Mutating a nanobody against a JAB domain protein

The starting design is a nanobody that the prediction cannot place with confidence on its target, a JAB domain-containing protein from Hyphomicrobiales. All structures here are computed, and every change in binding reflects how a prediction model rates the variant's interface, with nothing measured.

Target sequence: MQKSALVLTPGDGRFVLVHDEVVELIRSRVERGPTSRETGGILLGSYRGDHIEVSGYTTPYPRDRRAFALFDRIDPLHQSIAMRTWHQSAGTDTYIGEWHTHPEALPTPSWLDRRTWKKLARRAHAPMVFAIGGWGGFWWGIGNADGINPLYEHLD

Starting nanobody sequence: QVKLEESGGGLVQAGGSLRLSCAASGSIDNIFRIGWFRQAPGKEREFVADIIFIPPKSYYADSVKGRFTIYRDNYKNTVYLQMNSLKPEDTAVYYCNAIAFFGAGDYWGQGTQVTVSS

Predicted starting complex, target first:
């Protein structure tokens, strides 16, 4: 399959490859204006040695809770879609992270984002990818038990 | 809200077996992982075993591999820890821990005491 992708790195020889359809989905969900709220989902993809391919996502579902400065992914469809993806890919594609949006141009993680991600990454048995979409750009990160590191675009 | 209730702890002789249970109730649909940690007096809480629901896989601390088995009963929303070939160093309070997708929830039980006598 031939797909354009965003290539990210923390600068240590690892790469995170994000398919364009994932980037475009997140960008399309960024709200602007006085009634803006955060939205989000999970990221799906595969681990390839020390590298990560982000190839899929979920979106908000009716049971999810959207609050000011909070998106809570409580709808069981997130888990169901992740399980279906794992089965349909013959065990290669799985839950690898999460995405959400901030109503700002150049997003950065909030204190709550960082605390939530630390809890998740500390209990992951593999690195987790995090994304925040804004209307002027993205913030990307990768986390494990040792902490959360920002990811930067790798241009060749 | 997720509530976790541990049971199955107790006193057992070295070489014996126990089965711990962790029953989950409440808003459990978004739980991504359930597992066990333990804490002996004067020591830090340490990972024992967990089940990741997606991909469905079990993980074990090196110190318990081959002796402990973690498994799930979806009908009862219960995770079990079968502990075989118990040693005095397994003596600890065992805590069930569940994590919701995306770190939205991090839930702990109250703990159950396991004591292994020589």
């Amino acid at each position: 399959m031939q797909k354009s992708a965003l290539v990210l790195t923390p600068g240590d020889g690892r790469f995170v490859l994000v398919h364009d359809e994932v980037v475009e989905l997140i960008r399309s969900r960024v709200e602007r204006g006085p009634t803006s709220r955060e939205t989000g989902g999970i990221l799906l993809g595969s681990y390839r040695g020390d590298h990560i391919e982000v190839s899929g996502y979920t979106t908000p579902y009716p049971r999810d809770r959207r609050a000011f400065a909070l998106f809570d992914r409580i709808d069981p469809l997130h888990q169901s879609i992740a399980m279906r993806t794992w089965h349909q890919s013959a065990g290669t594609d799985t839950y690898i992270g999460e995405w959400h949006t901030h109503p700002e141009a150049l997003p950065t993680p909030s204190w709550l984002d960082r605390r939530t991600w630390k809890k998740l990454a500390r209990r992951a048995h593999a690195p987790m990818v995090f994304a925040i979409g804004g209307w002027g750009g993205f913030w990307w990160g990768i986390g494990n038990a040792d902490g959360i590191n920002p990811l930067y675009e790798h241009l060749d | 809200q997720v509530k976790l209730e541990e049971s199955g702890g107790g006193l057992v002789q070295a070489g014996g077996s126990l089965r711990l249970s962790c029953a989950a109730s409440g808003s459990i649909d978004n739980i991504f992982r359930i597992g066990w940690f333990r804490q002996a007096p004067g020591k830090e809480r340490e990972f024992v075993a967990d089940i990741i629901f997606i991909p469905p896989k079990s993980y074990y601390a090196d110190s318990v591999k081959g002796r402990f088995t973690i498994y799930r009963d979806n009908y009862k929303n219960t995770v079990y820890l079968q502990m075989n070939s118990l040693k005095p160093e397994d003596t600890a309070v065992y805590y069930c821990n569940a994590i919701a997708f995306f770190g939205a929830g991090d839930y702990w039980g109250q703990g159950t005491q396991v004591t292994v006598s020589s």

Residues are numbered sequentially along each chain, not by an antibody scheme. Each mutation is made on the working design, the best one so far.

The first design carries Ile54→Phe in the binder's CDR2 loop and comes out behind in the prediction. A branched aliphatic side chain becomes a larger aromatic one, but neither version has a reliable pose, so contacts cannot explain the result.

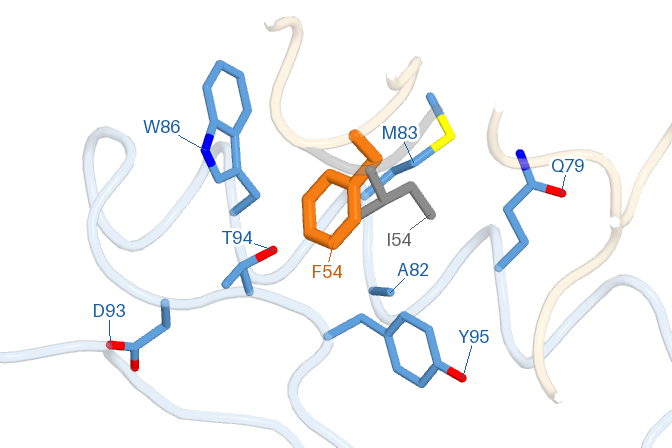
Ile54→Phe, with the old side chain in gray, the new one in orange and target residues, including Gln79, Met83 and Trp86, in blue. Here and below, any dashes link polar atoms that lie close in one sampled model; a bond that most other predictions lack is treated as absent in the text.

Asp106→Gln, in CDR3, gives a predicted loss. The mutation removes a negative charge, and the binder's placement remains too uncertain to say why that matters. The starting sequence stays as the working design.

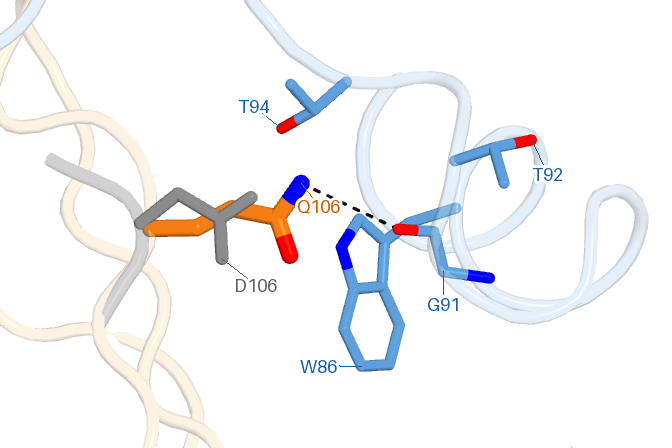
Asp106→Gln, with the old binder laid onto the new pose and target Trp86, Gly91, Thr92 and Thr94 drawn.

With Gly103→Ser in CDR3, the modelled interface improves greatly. The binder now takes a definite pose, in which Ser103 makes a backbone hydrogen bond to target Arg123. Glycine allows unusual backbone freedom, so serine may help by restricting the loop to shapes that fit the target. This becomes the working design.

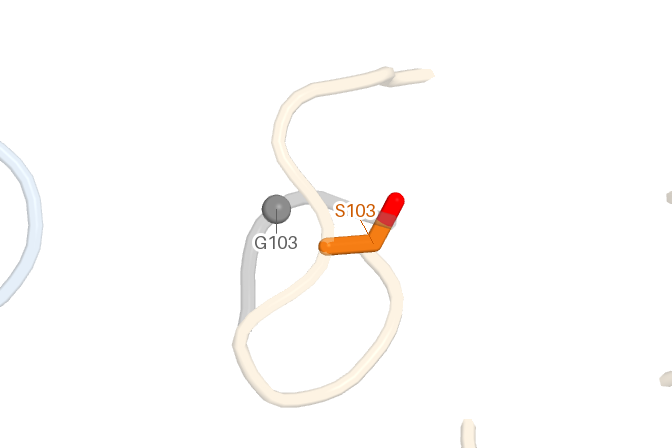
Gly103→Ser, with the old binder laid onto the new pose and no target residue near enough to draw.

The design with Tyr59→Thr in CDR2 is expected to be a much weaker binder. Tyr59 rests against target His125, and with threonine the pose becomes uncertain. A short, branched side chain probably cannot replace the reach and flat surface of the ring.

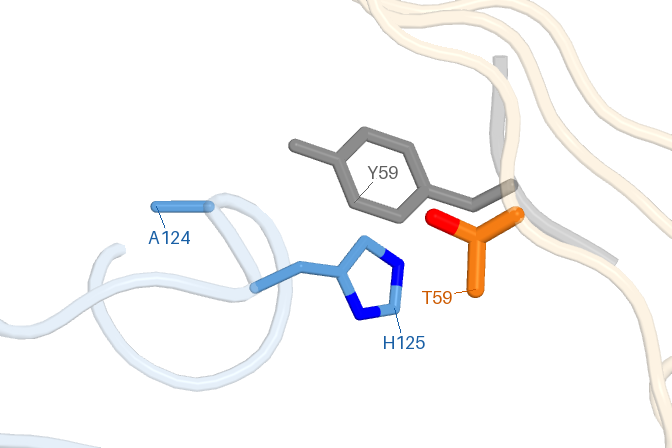
Tyr59→Thr beside target Ala124 and His125.

Asn30→Arg, in CDR1, brings a large predicted loss. Asn30 hydrogen-bonds to the target's Ile74 backbone and to Gln79, while lying against Pro76. With arginine, no dependable pose remains. A compact amide can both donate and accept hydrogen bonds, an arrangement that a long, charged donor is unlikely to reproduce.

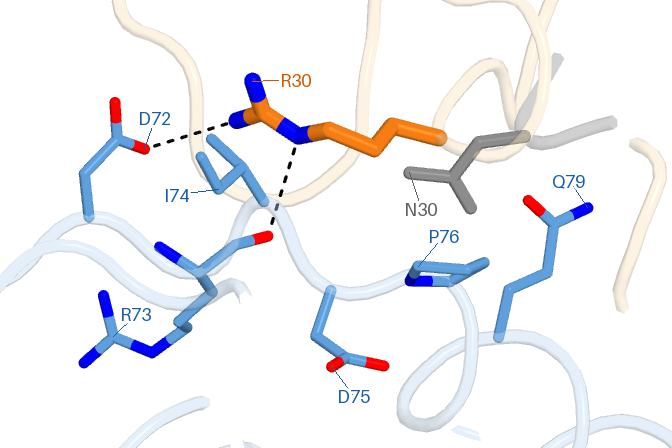
Asn30→Arg among target residues including Ile74, Pro76 and Gln79.

Phe102→Met, in CDR3, is expected to enhance affinity. Phenylalanine contacts target Ile42, Arg73, Glu98 and Leu120; methionine keeps these and also reaches Tyr95. Nearby, binder Ala104 gains a backbone hydrogen bond to target Arg123. A flexible hydrophobic chain may fit this partly polar pocket better than a rigid ring. Met102 joins Ser103 in the working design.

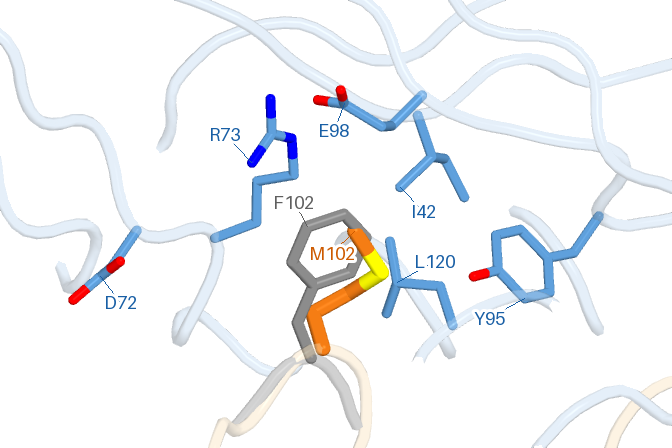
Phe102→Met with target residues including Ile42, Arg73, Tyr95, Glu98 and Leu120.

With Phe101→Met, one position earlier, the modelled interface deteriorates sharply. Phe101 sits among target Ile42, His78, Gln79 and Tyr95, whereas methionine keeps only Gln79 and Tyr95. The binder shifts, separating its Asn30 from target Pro76 and Gln79, and its Phe32 from target Arg123. Other binder residues pick up contacts with Arg123 and His125, but these do not compensate. The ring seems to anchor the pose, and the same substitution has opposite effects at adjacent positions.

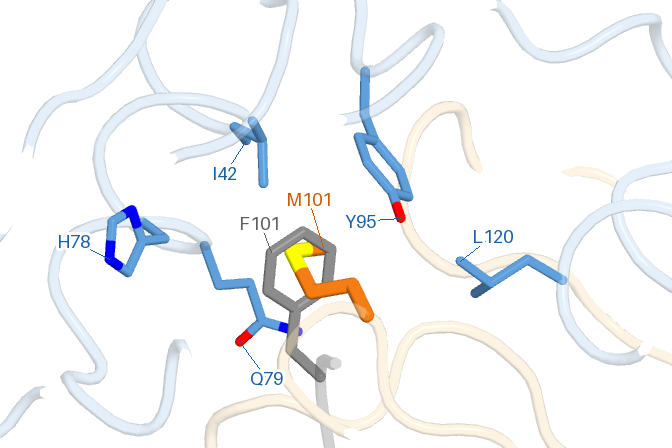
Phe101→Met with target Ile42, His78, Gln79, Tyr95 and Leu120.

Asn30→Arg, now made on the working design containing Met102, comes out far behind in the prediction. The asparagine has the same target partners as before, and replacing it again leaves the binder without a clear placement. The change in CDR3 apparently does not make this CDR1 contact dispensable.

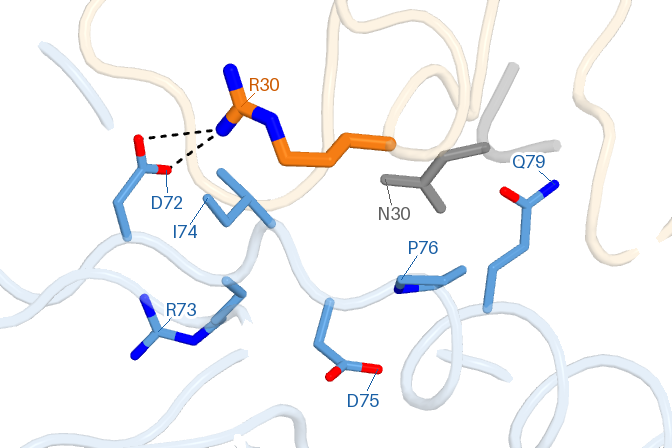
Asn30→Arg near the target stretch from Asp72 to Pro76, and Gln79.

Ile54→Phe, applied to the current working design, is expected to reduce affinity substantially. Ile54 lies along a target helix, touching Gln79, Ala82, Met83 and Trp86. Phenylalanine trades Gln79 for Thr94, and binder Ile52 gains contact with target His125. Meanwhile CDR1 loosens: its Asp29, Asn30 and Phe32 lose their links to target Arg63, Gln79 and Arg123, respectively. The extra bulk may be accommodated at the neighbouring loop's expense.

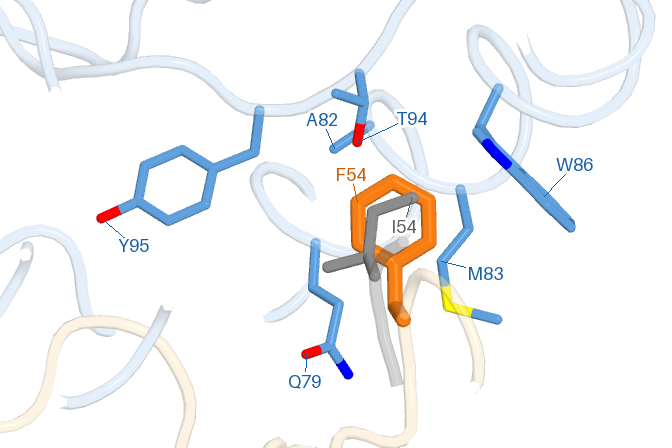
Ile54→Phe with target residues including Gln79, Ala82, Met83, Trp86 and Thr94.

For Asp29→Ser in CDR1, the predicted loss is large. Asp29 forms a salt bridge with target Arg63 and touches Pro76, while the serine variant cannot be placed reliably. Serine is shorter and neutral, so the missing charge pair is a likely cause.

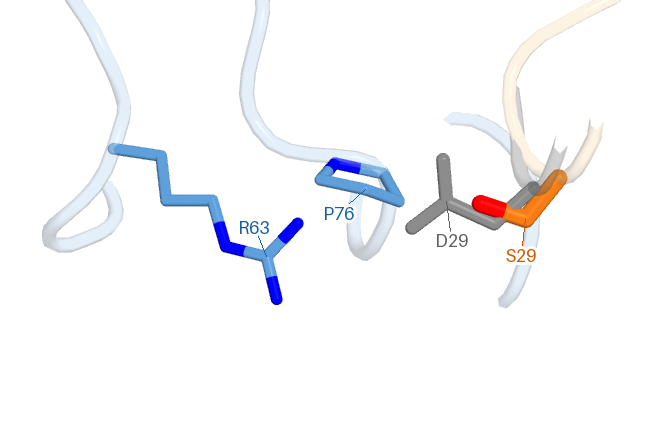
Asp29→Ser, laid onto the earlier design's pose, beside target Arg63 and Pro76.

The Phe101→Leu design is expected to bind much more weakly. Leucine retains target His78, Gln79 and Tyr95 but misses Ile42, and CDR1 loses the same links as with Phe54. A new salt bridge from binder Asp106 to target Arg123 does not make up the difference. Both leucine and methionine lose Ile42, which suggests that position 101 needs the ring's size and shape as well as its hydrophobicity.

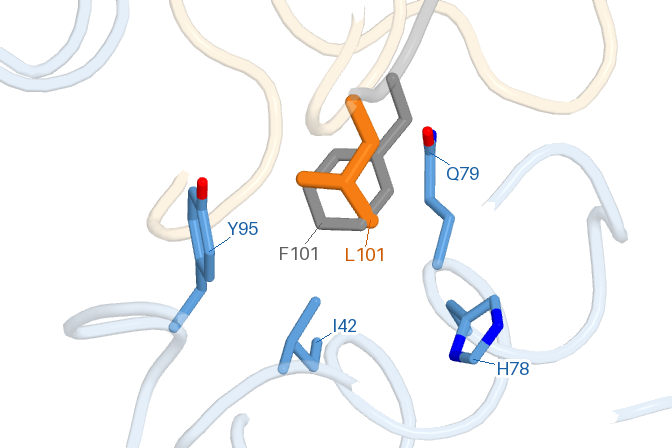
Phe101→Leu with target Ile42, His78, Gln79 and Tyr95.

Ile99→Lys, in CDR3, makes the modelled interface deteriorate severely. Isoleucine lies against target Arg123, and with lysine the pose is no longer well defined. A positive charge near the target's Arg123 and Lys119 plausibly replaces packing with repulsion.

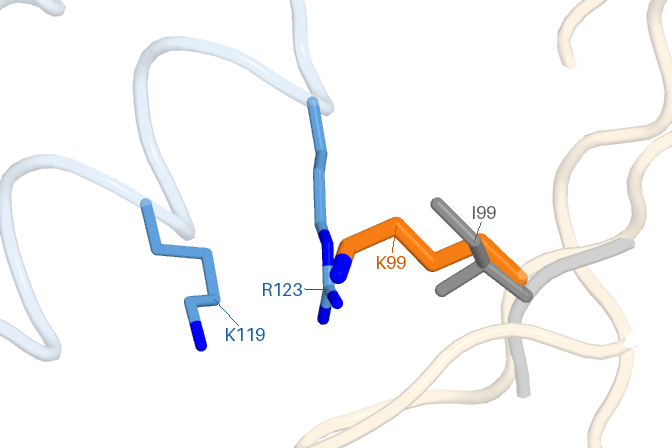
Ile99→Lys, laid onto the earlier design's pose, beside target Lys119 and Arg123.

Ala104→Gln, also in CDR3, comes out behind in the prediction. Alanine makes backbone hydrogen bonds to target Lys119 and Arg123; glutamine keeps only the one to Lys119, although binder Ile52 gains contact with target His125. The larger side chain may nudge the loop backbone out of position.

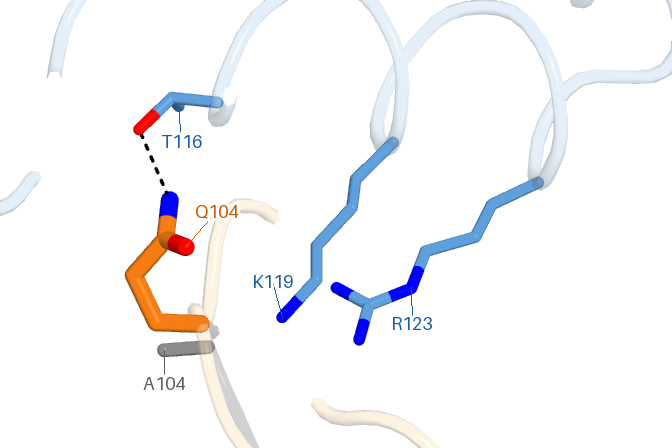
Ala104→Gln with target Thr116, Lys119 and Arg123.

Phe32→Ile, in CDR1, is expected to reduce affinity greatly. The ring spans target Tyr95, Arg123 and Ala124, whereas isoleucine reaches only Tyr95. The binder moves, bringing its Arg33 and Phe37 onto target Arg123, but pulling its Asn30 from target Pro76 and Gln79 and its Ile52 from target Ala124. Phe32 appears to set the binder's orientation by bridging a target strand and helix.

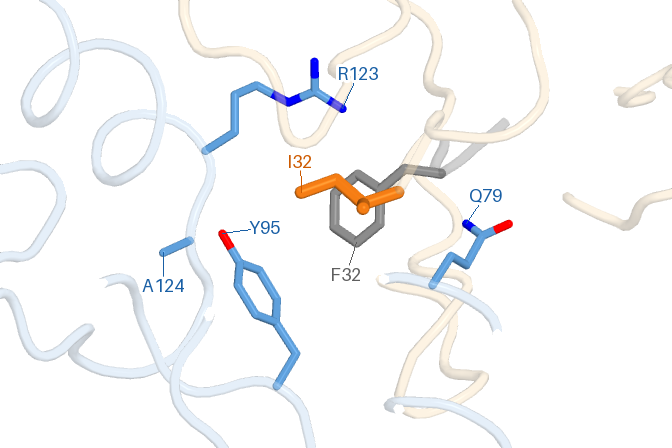
Phe32→Ile with target Gln79, Tyr95, Arg123 and Ala124.

Pro55→Asn, in CDR2, produces a large predicted loss. Proline nestles against target Trp86 and Thr94, and with asparagine the binder's position becomes doubtful. The mutation removes both a nonpolar surface and a backbone constraint, and either could account for the result.

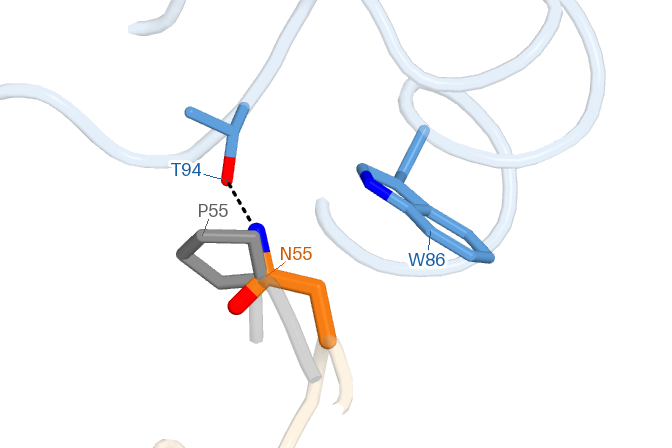
Pro55→Asn beside target Trp86 and Thr94.

With Pro56→Val, in the same loop, the design falls far behind in the prediction. Proline lies against target Trp86, which valine only grazes, and binder Asn30 loses its hydrogen bond to target Gln79. Since valine is also nonpolar, proline's shape or its hold on the backbone probably matters here.

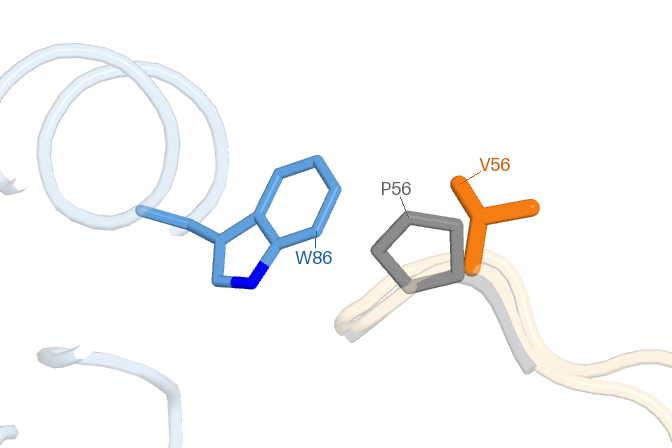
Pro56→Val beside target Trp86.

The best design overall carries Gly103→Ser and Phe102→Met. It comes out far ahead of the start in the prediction, although confidence in its modelled interface is only moderate.

Final nanobody sequence: QVKLEESGGGLVQAGGSLRLSCAASGSIDNIFRIGWFRQAPGKEREFVADIIFIPPKSYYADSVKGRFTIYRDNYKNTVYLQMNSLKPEDTAVYYCNAIAFMSAGDYWGQGTQVTVSS

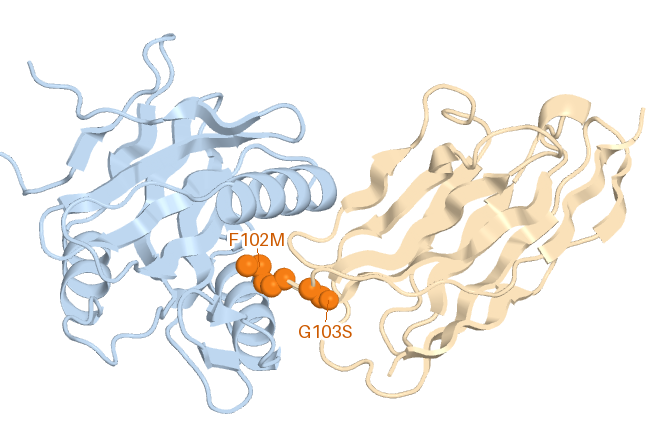
The final complex, with the target in pale blue, the binder in pale orange and its Met102 and Ser103 side chains as orange spheres.

Against this target, the predictions favor a hydrophobic centre around target Tyr95, with aromatic rings at binder positions 32 and 101 and a flexible methionine at 102. Along the target helix bearing Lys119 and Arg123, they favor nonpolar Ile99 together with Ser103 and Ala104, small residues that make backbone hydrogen bonds. In CDR2, they favor aliphatic Ile54 and rigid Pro55 and Pro56 against target Trp86, and aromatic Tyr59 against target His125. In CDR1, they favor an acid at 29 for target Arg63 and a short amide at 30 for the target's Ile74 backbone and Gln79.

The predictions disfavor long, positive side chains at binder positions 30 and 99, added bulk at 54 and 104, and removal of the rings at 32, 55, 56, 59 and 101. They also favor preserving the existing contacts over gaining new ones elsewhere: every design with a large predicted loss that still has a clear pose lacks the hydrogen bond from binder Asn30 to target Gln79.